The target was coenzyme PQQ synthesis protein D (PqqD) from Paenibacillaceae.

Target sequence: MSNINCNSVVSRTPGVVTRKEENRKFIVYNPATDEIHLLQPVAHAILKLCEYSCEVDKLASIASEEIPALGCEEGKMAVWKLLERLEQRKLVTISN

Starting nanobody (VHH), numbered sequentially along the chain: EVQLLESGGGLVQAGDSLRLSCAASGRTVSDFNMGWFRQAPGKEREFVAAIAWFGDTTYYADSVKGRFTISRDNAKNTVYLQMNSLKPEDTAIYYCAAVDLLDYRELVSPDIYDYWGQGTQVTVSS

The two are predicted to dock like this:
Amino acid sequence: MSNINCNSVVSRTPGVVTRKEENRKFIVYNPATDEIHLLQPVAHAILKLCEYSCEVDKLASIASEEIPALGCEEGKMAVWKLLERLEQRKLVTISN
Amino acid sequence: EVQLLESGGGLVQAGDSLRLSCAASGRTVSDFNMGWFRQAPGKEREFVAAIAWFGDTTYYADSVKGRFTISRDNAKNTVYLQMNSLKPEDTAIYYCAAVDLLDYRELVSPDIYDYWGQGTQVTVSS
């Protein structure tokens, strides 16, 4: 159950490591769950922005400026959806 | 999980149009990158079209570009493939496929898709 709001603080789950592979794929390993994930470039870019703790609303603004695919009107909602899915995979942690 | 059910296939003449539907249940299509693939007898499954989960960005195989259009209707939880100017070489079983919005790299590869429908036959006679 994800309860993200604009004041939520998100950060990359401690210990998660990433490796860029050929053909724009990103291998992401979470040692806490012992799971490997293959992320698309936009999802990896969001995960990279979560390296430092950040409020969700601020993160969405940064992402829409730095990631061209998210620079549209719906871009902030796309970031929220990406964060929910990353949290479901335990690749980010969210606190209120 | 998501279940996918294709419909709309049939026997048509060269030059005709068909619209295939892929109805999703269990989860919303907006959670996925969606694709259409086809497989003719004795051939490997090949990419036809895809639509990204966000921004409605679409991709097409060169062989169908300009003739086929993929679209999504979130209210009906359905993805469509409009096929115009059909040719005999379009004859195949057409499959709808889905992959989680996080797990896409190259939507043209069938190997990345986790969820598949059972397929619908399209036969184009000359």
């Amino acid at each position: 159950m994800s309860n993200i709001n604009c004041n939520s603080v998100v950060s990359r789950t401690p210990g998660v490591v990433t490796r860029k592979e050929e053909n724009r794929k990103f291998i992401v390993y979470n040692p806490a769950t012992d799971e490997i994930h293959l992320l698309q470039p936009v999802a990896h870019a969001i995960l990279k922005l979560c390296e430092y703790s950040c409020e969700v609303d601020k993160l969405a603004s940064i992402a829409s400026e730095e990631i061209p695919a998210l620079g549209c009107e719906e871009g902030k909602m796309a970031v929220w959806k990406l964060l929910e899915r990353l949290e479901q995979r335990k690749l980010v942690t969210i606190s209120n | 999980e998501v279940q996918l059910l294709e419909s709309g296939g049939g026997l048509v003449q060269a030059g005709d149009s068909l619209r295939l539907s892929c109805a999703a249940s269990g989860r919303t299509v907006s959670d996925f990158n969606m694709g259409w693939f086809r497989q003719a007898p004795g051939k490997e499954r090949e990419f036809v079209a895809a639509i990204a989960w966000f921004g409605d960005t679409t991709y097409y195989a060169d062989s169908v570009k300009g003739r086929f259009t993929i679209s999504r209707d979130n209210a009906k939880n359905t993805v469509y493939l409009q096929m115009n100017s059909l040719k005999p070489e379009d004859t195949a079983i057409y499959y709808c496929a889905a992959v989680d919005l996080l797990d896409y790299r190259e939507l043209v590869s069938p190997d990345i898709y986790d969820y598949w429908g059972q397929g619908t036959q399209v036969t184009v006679s000359s």

All structures and binding effects described here were computed, and none was measured.

## Mutant 1: D31Q

When D31Q was assessed, the binder was predicted to underperform the parent sequence, which was the starting design. The mutation replaced a negative charge in CDR1 with a longer, neutral amide. Neither sequence could be placed reliably on the target, so no contact explained the difference. D31 was kept.

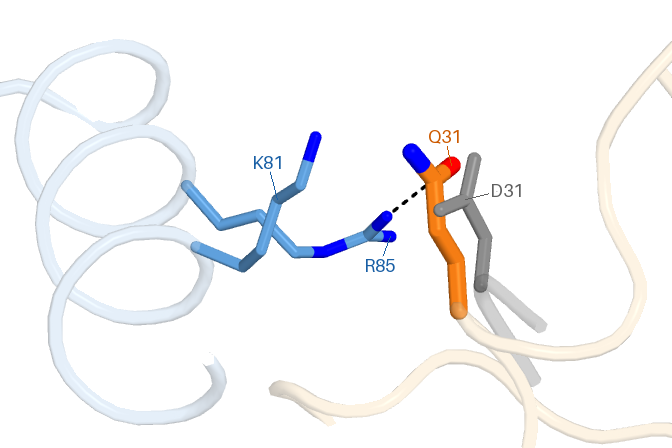
Binder mutation D31Q near target K81 and R85, with the old side chain in gray, the new one in orange and target residues in blue. The close-ups each come from a single predicted structure, whose polar contacts are dashed; the description keeps to bonds found in a majority of the models.

## Mutant 2: D31N/F54W/L102D

The predicted affinity of D31N/F54W/L102D, set against the parent sequence, came out behind. The mutations removed a charge from CDR1, enlarged an aromatic ring in CDR2 and put an acid in place of a CDR3 leucine. The binding mode remained unresolved, and no single change could be blamed. All three were dropped.

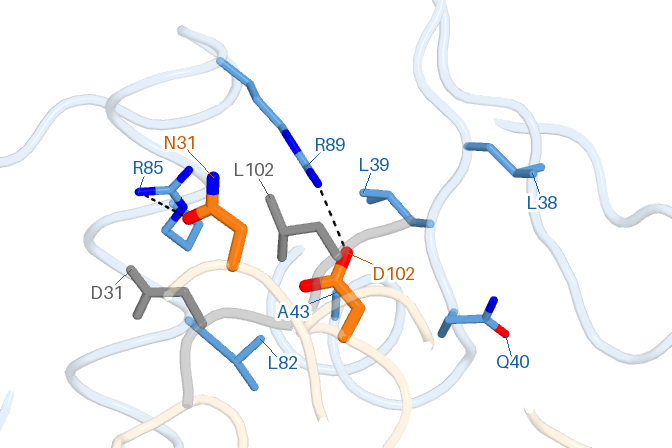
Binder mutations L102D and D31N, shown with target residues including Q40, L82, R85 and R89.

## Mutant 3: F54W

For binding to the target, F54W alone was predicted to be detrimental. Tryptophan preserved the aromatic character of this CDR2 position but added bulk. With neither complex well defined, a poorer fit of the larger ring was only a possibility. F54 was retained.

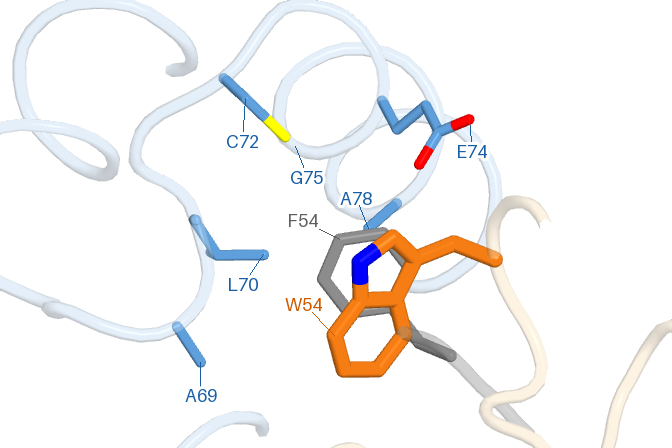
Binder mutation F54W beside target L70, C72, E74 and A78.

## Mutant 4: L101N

With L101N, the binder was predicted to underperform the parent sequence. A hydrophobic CDR3 side chain became a polar one of similar size. Again there was no dependable model of either complex to show why, and L101 stayed.

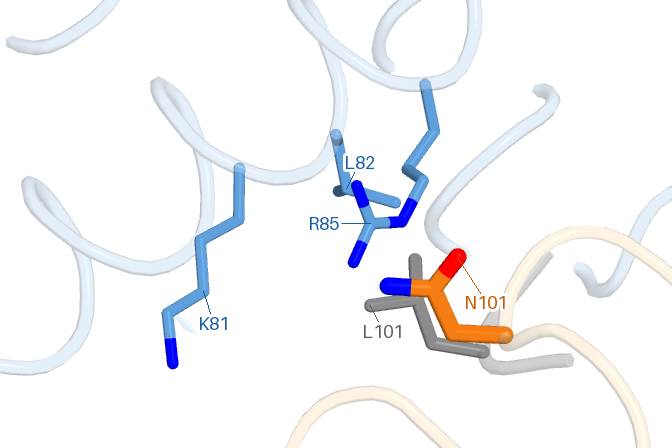
Binder mutation L101N near target K81, L82 and R85.

## Mutant 5: G55R/E106S/I112S

The computed affinity of G55R/E106S/I112S came out ahead of the parent sequence, and a defined binding mode emerged. In CDR2, the new R55 lay against target C72 and E74 and formed a salt bridge with E74. The CDR3 serines, S106 and S112, made no persistent contact with the target. Charge pairing was a plausible source of the gain, although the three mutations were not tested separately. This mutant became the parent sequence.

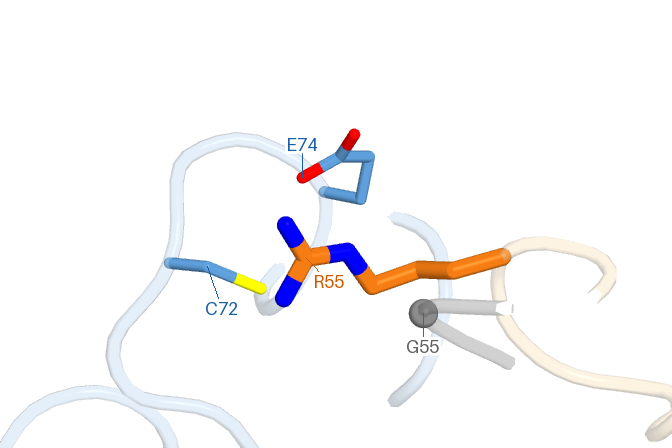
Binder mutation G55R with target C72 and E74.

## Mutant 6: L102E

For binding, L102E was predicted to be strongly detrimental. In the parent sequence, L102 of CDR3 made a backbone-to-backbone hydrogen bond with target Q40 and rested against R85, L86 and R89 on a target helix. The mutant could no longer be positioned reliably. Although the arginines might seem to invite an acid, the leucine probably used their aliphatic stems and L86 as a hydrophobic seat, where a carboxylate would be costly to bury. L102 was kept.

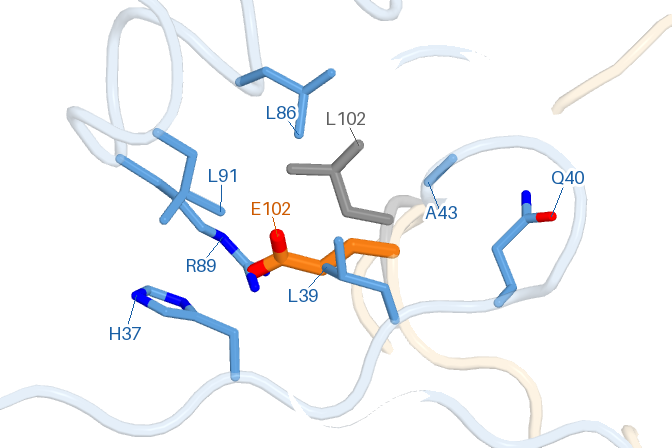
Binder mutation L102E, laid onto the earlier design's pose, with target Q40, A43, L86 and R89.

## Mutant 7: F54M

On assessment, F54M was predicted to underperform the parent sequence by a wide margin. Binder F54 had sat against target C72, E74 and A78, whereas the methionine version had no clear binding mode. Together with the tryptophan result, this suggested that the site favored the size and flat shape of a phenyl ring over hydrophobicity in general. The mutation was discarded.

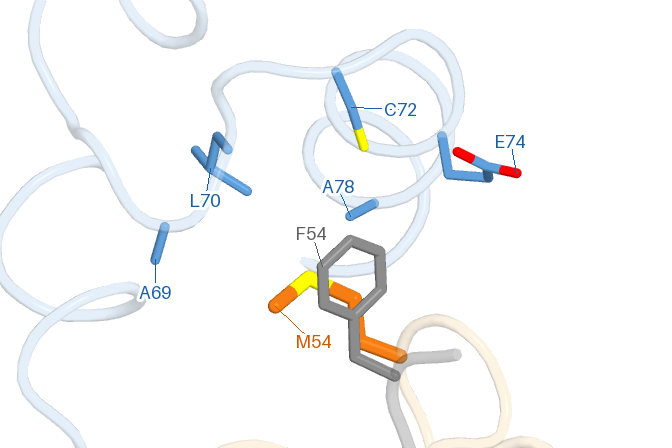
Binder mutation F54M among target L70, C72, E74 and A78.

## Mutant 8: L101F

The predicted affinity of L101F came out behind that of the parent sequence. Binder L101 had contacted target K81 and R85 while its backbone hydrogen-bonded to Q40. With phenylalanine, the placement of the binder became uncertain. Since asparagine had also fared worse, the position appeared to need both the nonpolar character and the compact shape of leucine, which was retained.

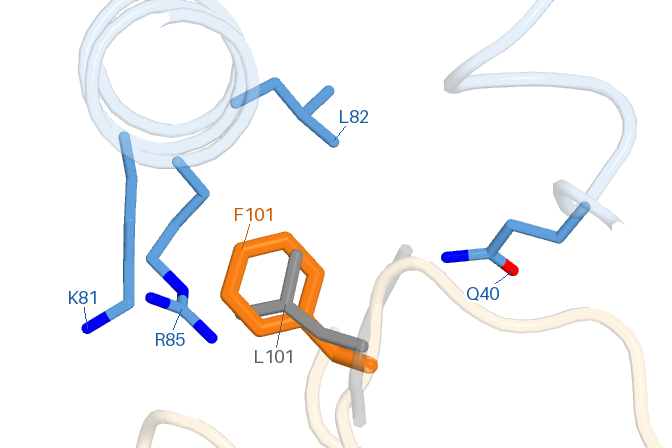
Binder mutation L101F with target Q40, K81, L82 and R85.

## Mutant 9: L102Y

L102Y was predicted to be highly detrimental to binding. The leucine's fit against target R85, L86 and R89, and its backbone bond to Q40, gave way to an unresolved complex. A rigid ring with a polar tip was probably ill suited to a site that accommodated a branched aliphatic group. The parent sequence was unchanged.

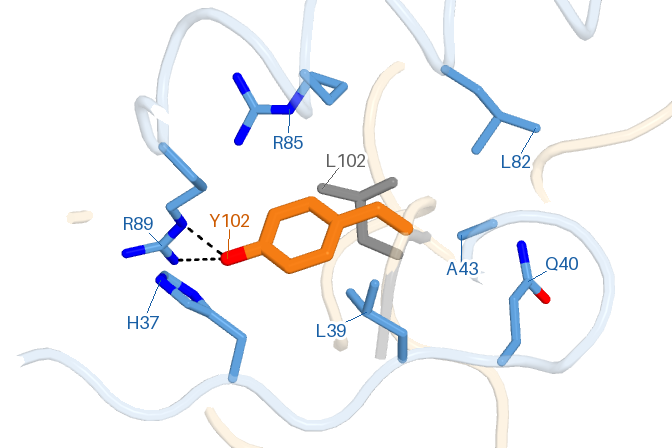
Binder mutation L102Y with target residues including Q40, A43, R85 and R89.

## Mutant 10: V108T

Carrying V108T, the binder was predicted to outperform the parent sequence. Neither valine nor threonine at this CDR3 position consistently touched the target, so contacts did not explain the gain. Exchanging a methyl group for a hydroxyl may have affected the solvation or conformation of the loop. V108T was carried forward.

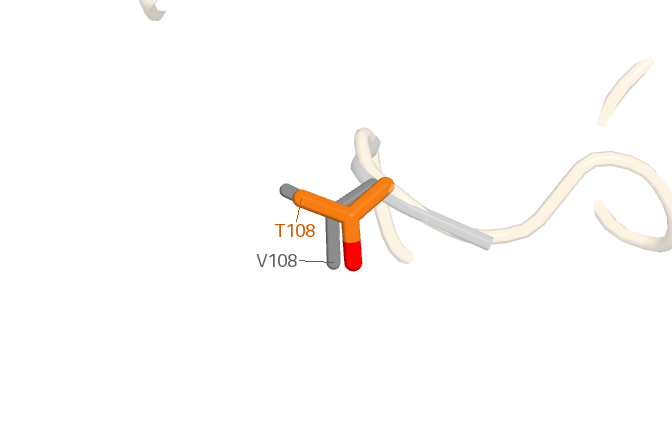
Binder mutation V108T, with no target residue close enough to be drawn.

## Mutant 11: L101M/L102K/Y104I

Set against the parent sequence, the computed affinity of L101M/L102K/Y104I came out far behind. Both CDR3 leucines had engaged target Q40 and the helix bearing R85. Binder Y104 had lain against target K25 and L38, with a backbone-to-backbone hydrogen bond to the strand residue L38. The mutant had no trustworthy binding mode. A lysine near the target's arginines may have been repelled, but the individual effects could not be separated. None of the mutations was kept.

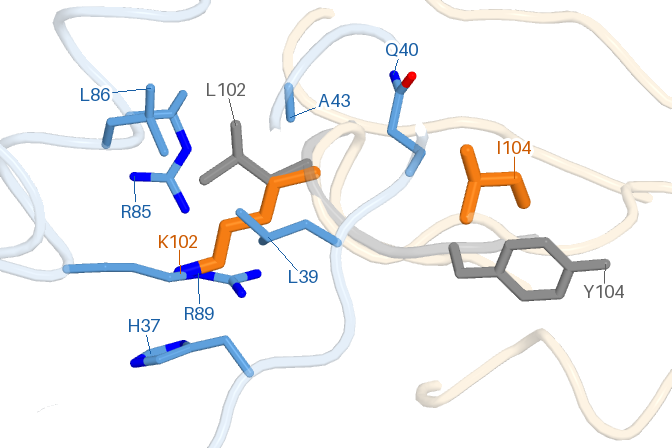
Binder mutations L102K and Y104I, laid onto the earlier design's pose, with target residues including Q40, R85, L86 and R89.

## Mutant 12: V99R

For binding to the target, V99R was predicted to be severely detrimental. Binder V99 had made no lasting target contact, yet the arginine left the complex undefined. Lost contacts therefore offered no explanation, although a long, charged side chain at the base of CDR3 may have disturbed the loop. V99 was retained.

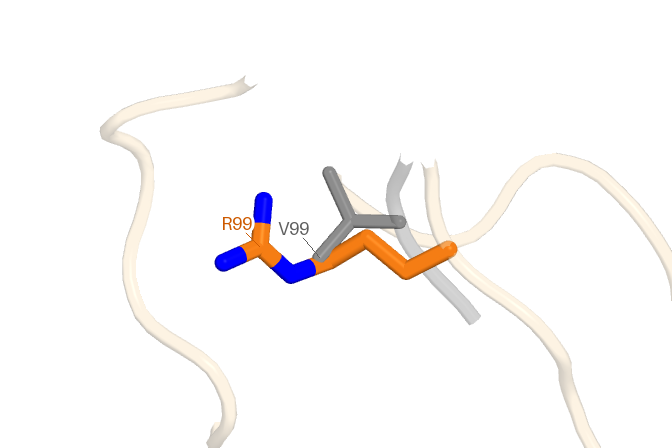
Binder mutation V99R, with no target residue near enough to be shown.

## Mutant 13: R105G

When R105G was assessed, the binder was predicted to outperform the parent sequence. This CDR3 position did not engage the target persistently before or after the change, but the neighboring binder residue Y104 gained a hydrogen bond to the backbone of target N23. Glycine may have given the loop freedom to settle the tyrosine, and losing a positive charge may also have helped near a basic target surface. R105G joined the parent sequence.

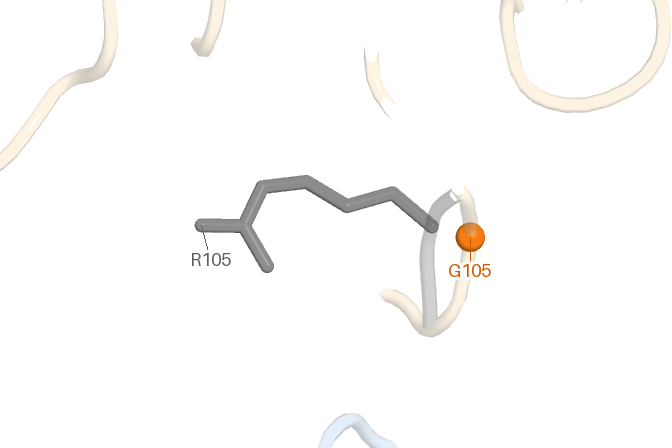
Binder mutation R105G, with no target residue within drawing range.

## Mutant 14: L102F

The predicted affinity of L102F came out well behind that of the parent sequence. Binder L102 had been nestled among target A43, R85, L86 and R89, with its backbone bonded to Q40, and no reliable placement was found for the mutant. Because phenylalanine lacks tyrosine's hydroxyl and also fared poorly, ring bulk or shape seemed sufficient to spoil the fit. Leucine was kept.

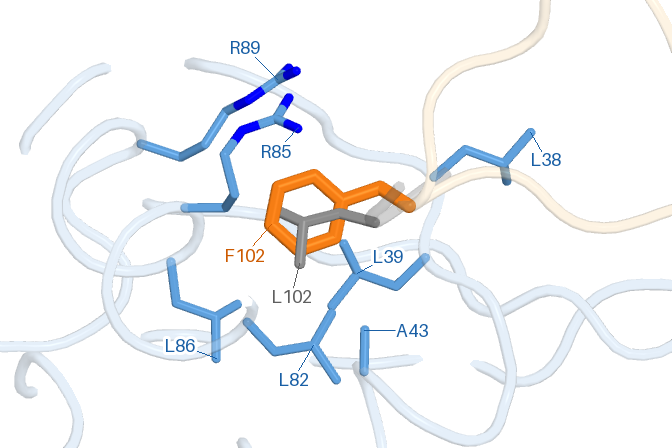
Binder mutation L102F with target residues including A43, R85, L86 and R89.

## Mutant 15: F54D

F54D was predicted to be strongly detrimental to binding. Binder F54 had covered target L70, C72, E74 and A78, whereas the aspartate only grazed A69. Binder R55 also lost its contact with C72 and its salt bridge to E74. A short acid probably could not cover this largely nonpolar patch and may have been repelled by E74, loosening the grip of CDR2. F54 stayed.

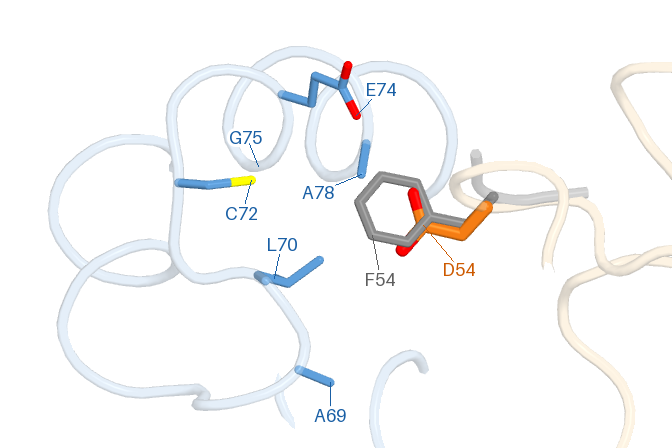
Binder mutation F54D with target A69, L70, C72, E74 and A78.

## Mutant 16: D103L

With D103L, the binder was predicted to underperform the parent sequence substantially. D103 in CDR3 had formed a salt bridge with target R89, while the leucine made only glancing contact with target L38, L39, Q40 and R89. Binder Y104 also lost its hydrogen bond to target N23 and its contact with R24. The charge pair thus appeared to help hold the adjoining loop in place, and D103 was retained.

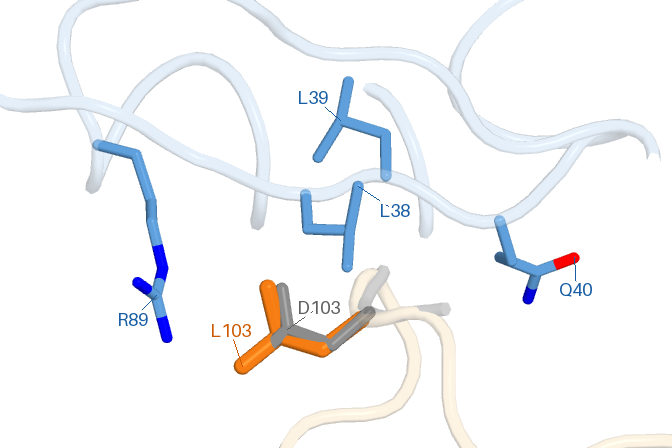
Binder mutation D103L with target L38, L39, Q40 and R89.

## Final design and target preferences

The best design carried G55R/R105G/E106S/V108T/I112S. It was predicted to bind far better than the starting nanobody, and its modelled interface was moderately confident.

Final sequence: EVQLLESGGGLVQAGDSLRLSCAASGRTVSDFNMGWFRQAPGKEREFVAAIAWFRDTTYYADSVKGRFTISRDNAKNTVYLQMNSLKPEDTAIYYCAAVDLLDYGSLTSPDSYDYWGQGTQVTVSS

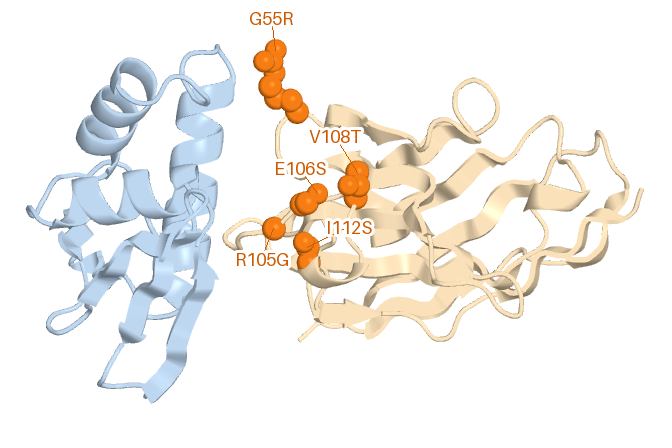
The final complex, with the target in pale blue, the binder in pale orange and the side chains that differ from the start as orange spheres.

The predictions favored a binder that met the target's K81, R85 and R89 with both acids and compact hydrophobic groups. In the final model, binder D31 paired with K81, D100 with R85 and R89, and D103 with R89, while S30 hydrogen-bonded to K81. Binder L101 and L102 lay against the same helix, with their backbones bonded to target Q40. Binder Y104 extended the interface to target N23, R24, K25 and L38.

In CDR2, the models favored phenylalanine at position 54, on target L70, C72, E74 and A78, and arginine at 55, opposite E74, though R55 was introduced only in combination. Binder W53 contacted target A78, K81 and L82, but neither it, S30 nor D100 was varied. Binder R27 remained close to the like charge of target R85, an untested liability.

The predictions argued against removing the acids at binder positions 31 and 103, placing aromatic, polar or charged residues at the two leucine positions, replacing F54, or introducing arginine at 99. They favored leaving these residues intact and using small or polar side chains at CDR3 positions away from direct contact, as with G105 and T108.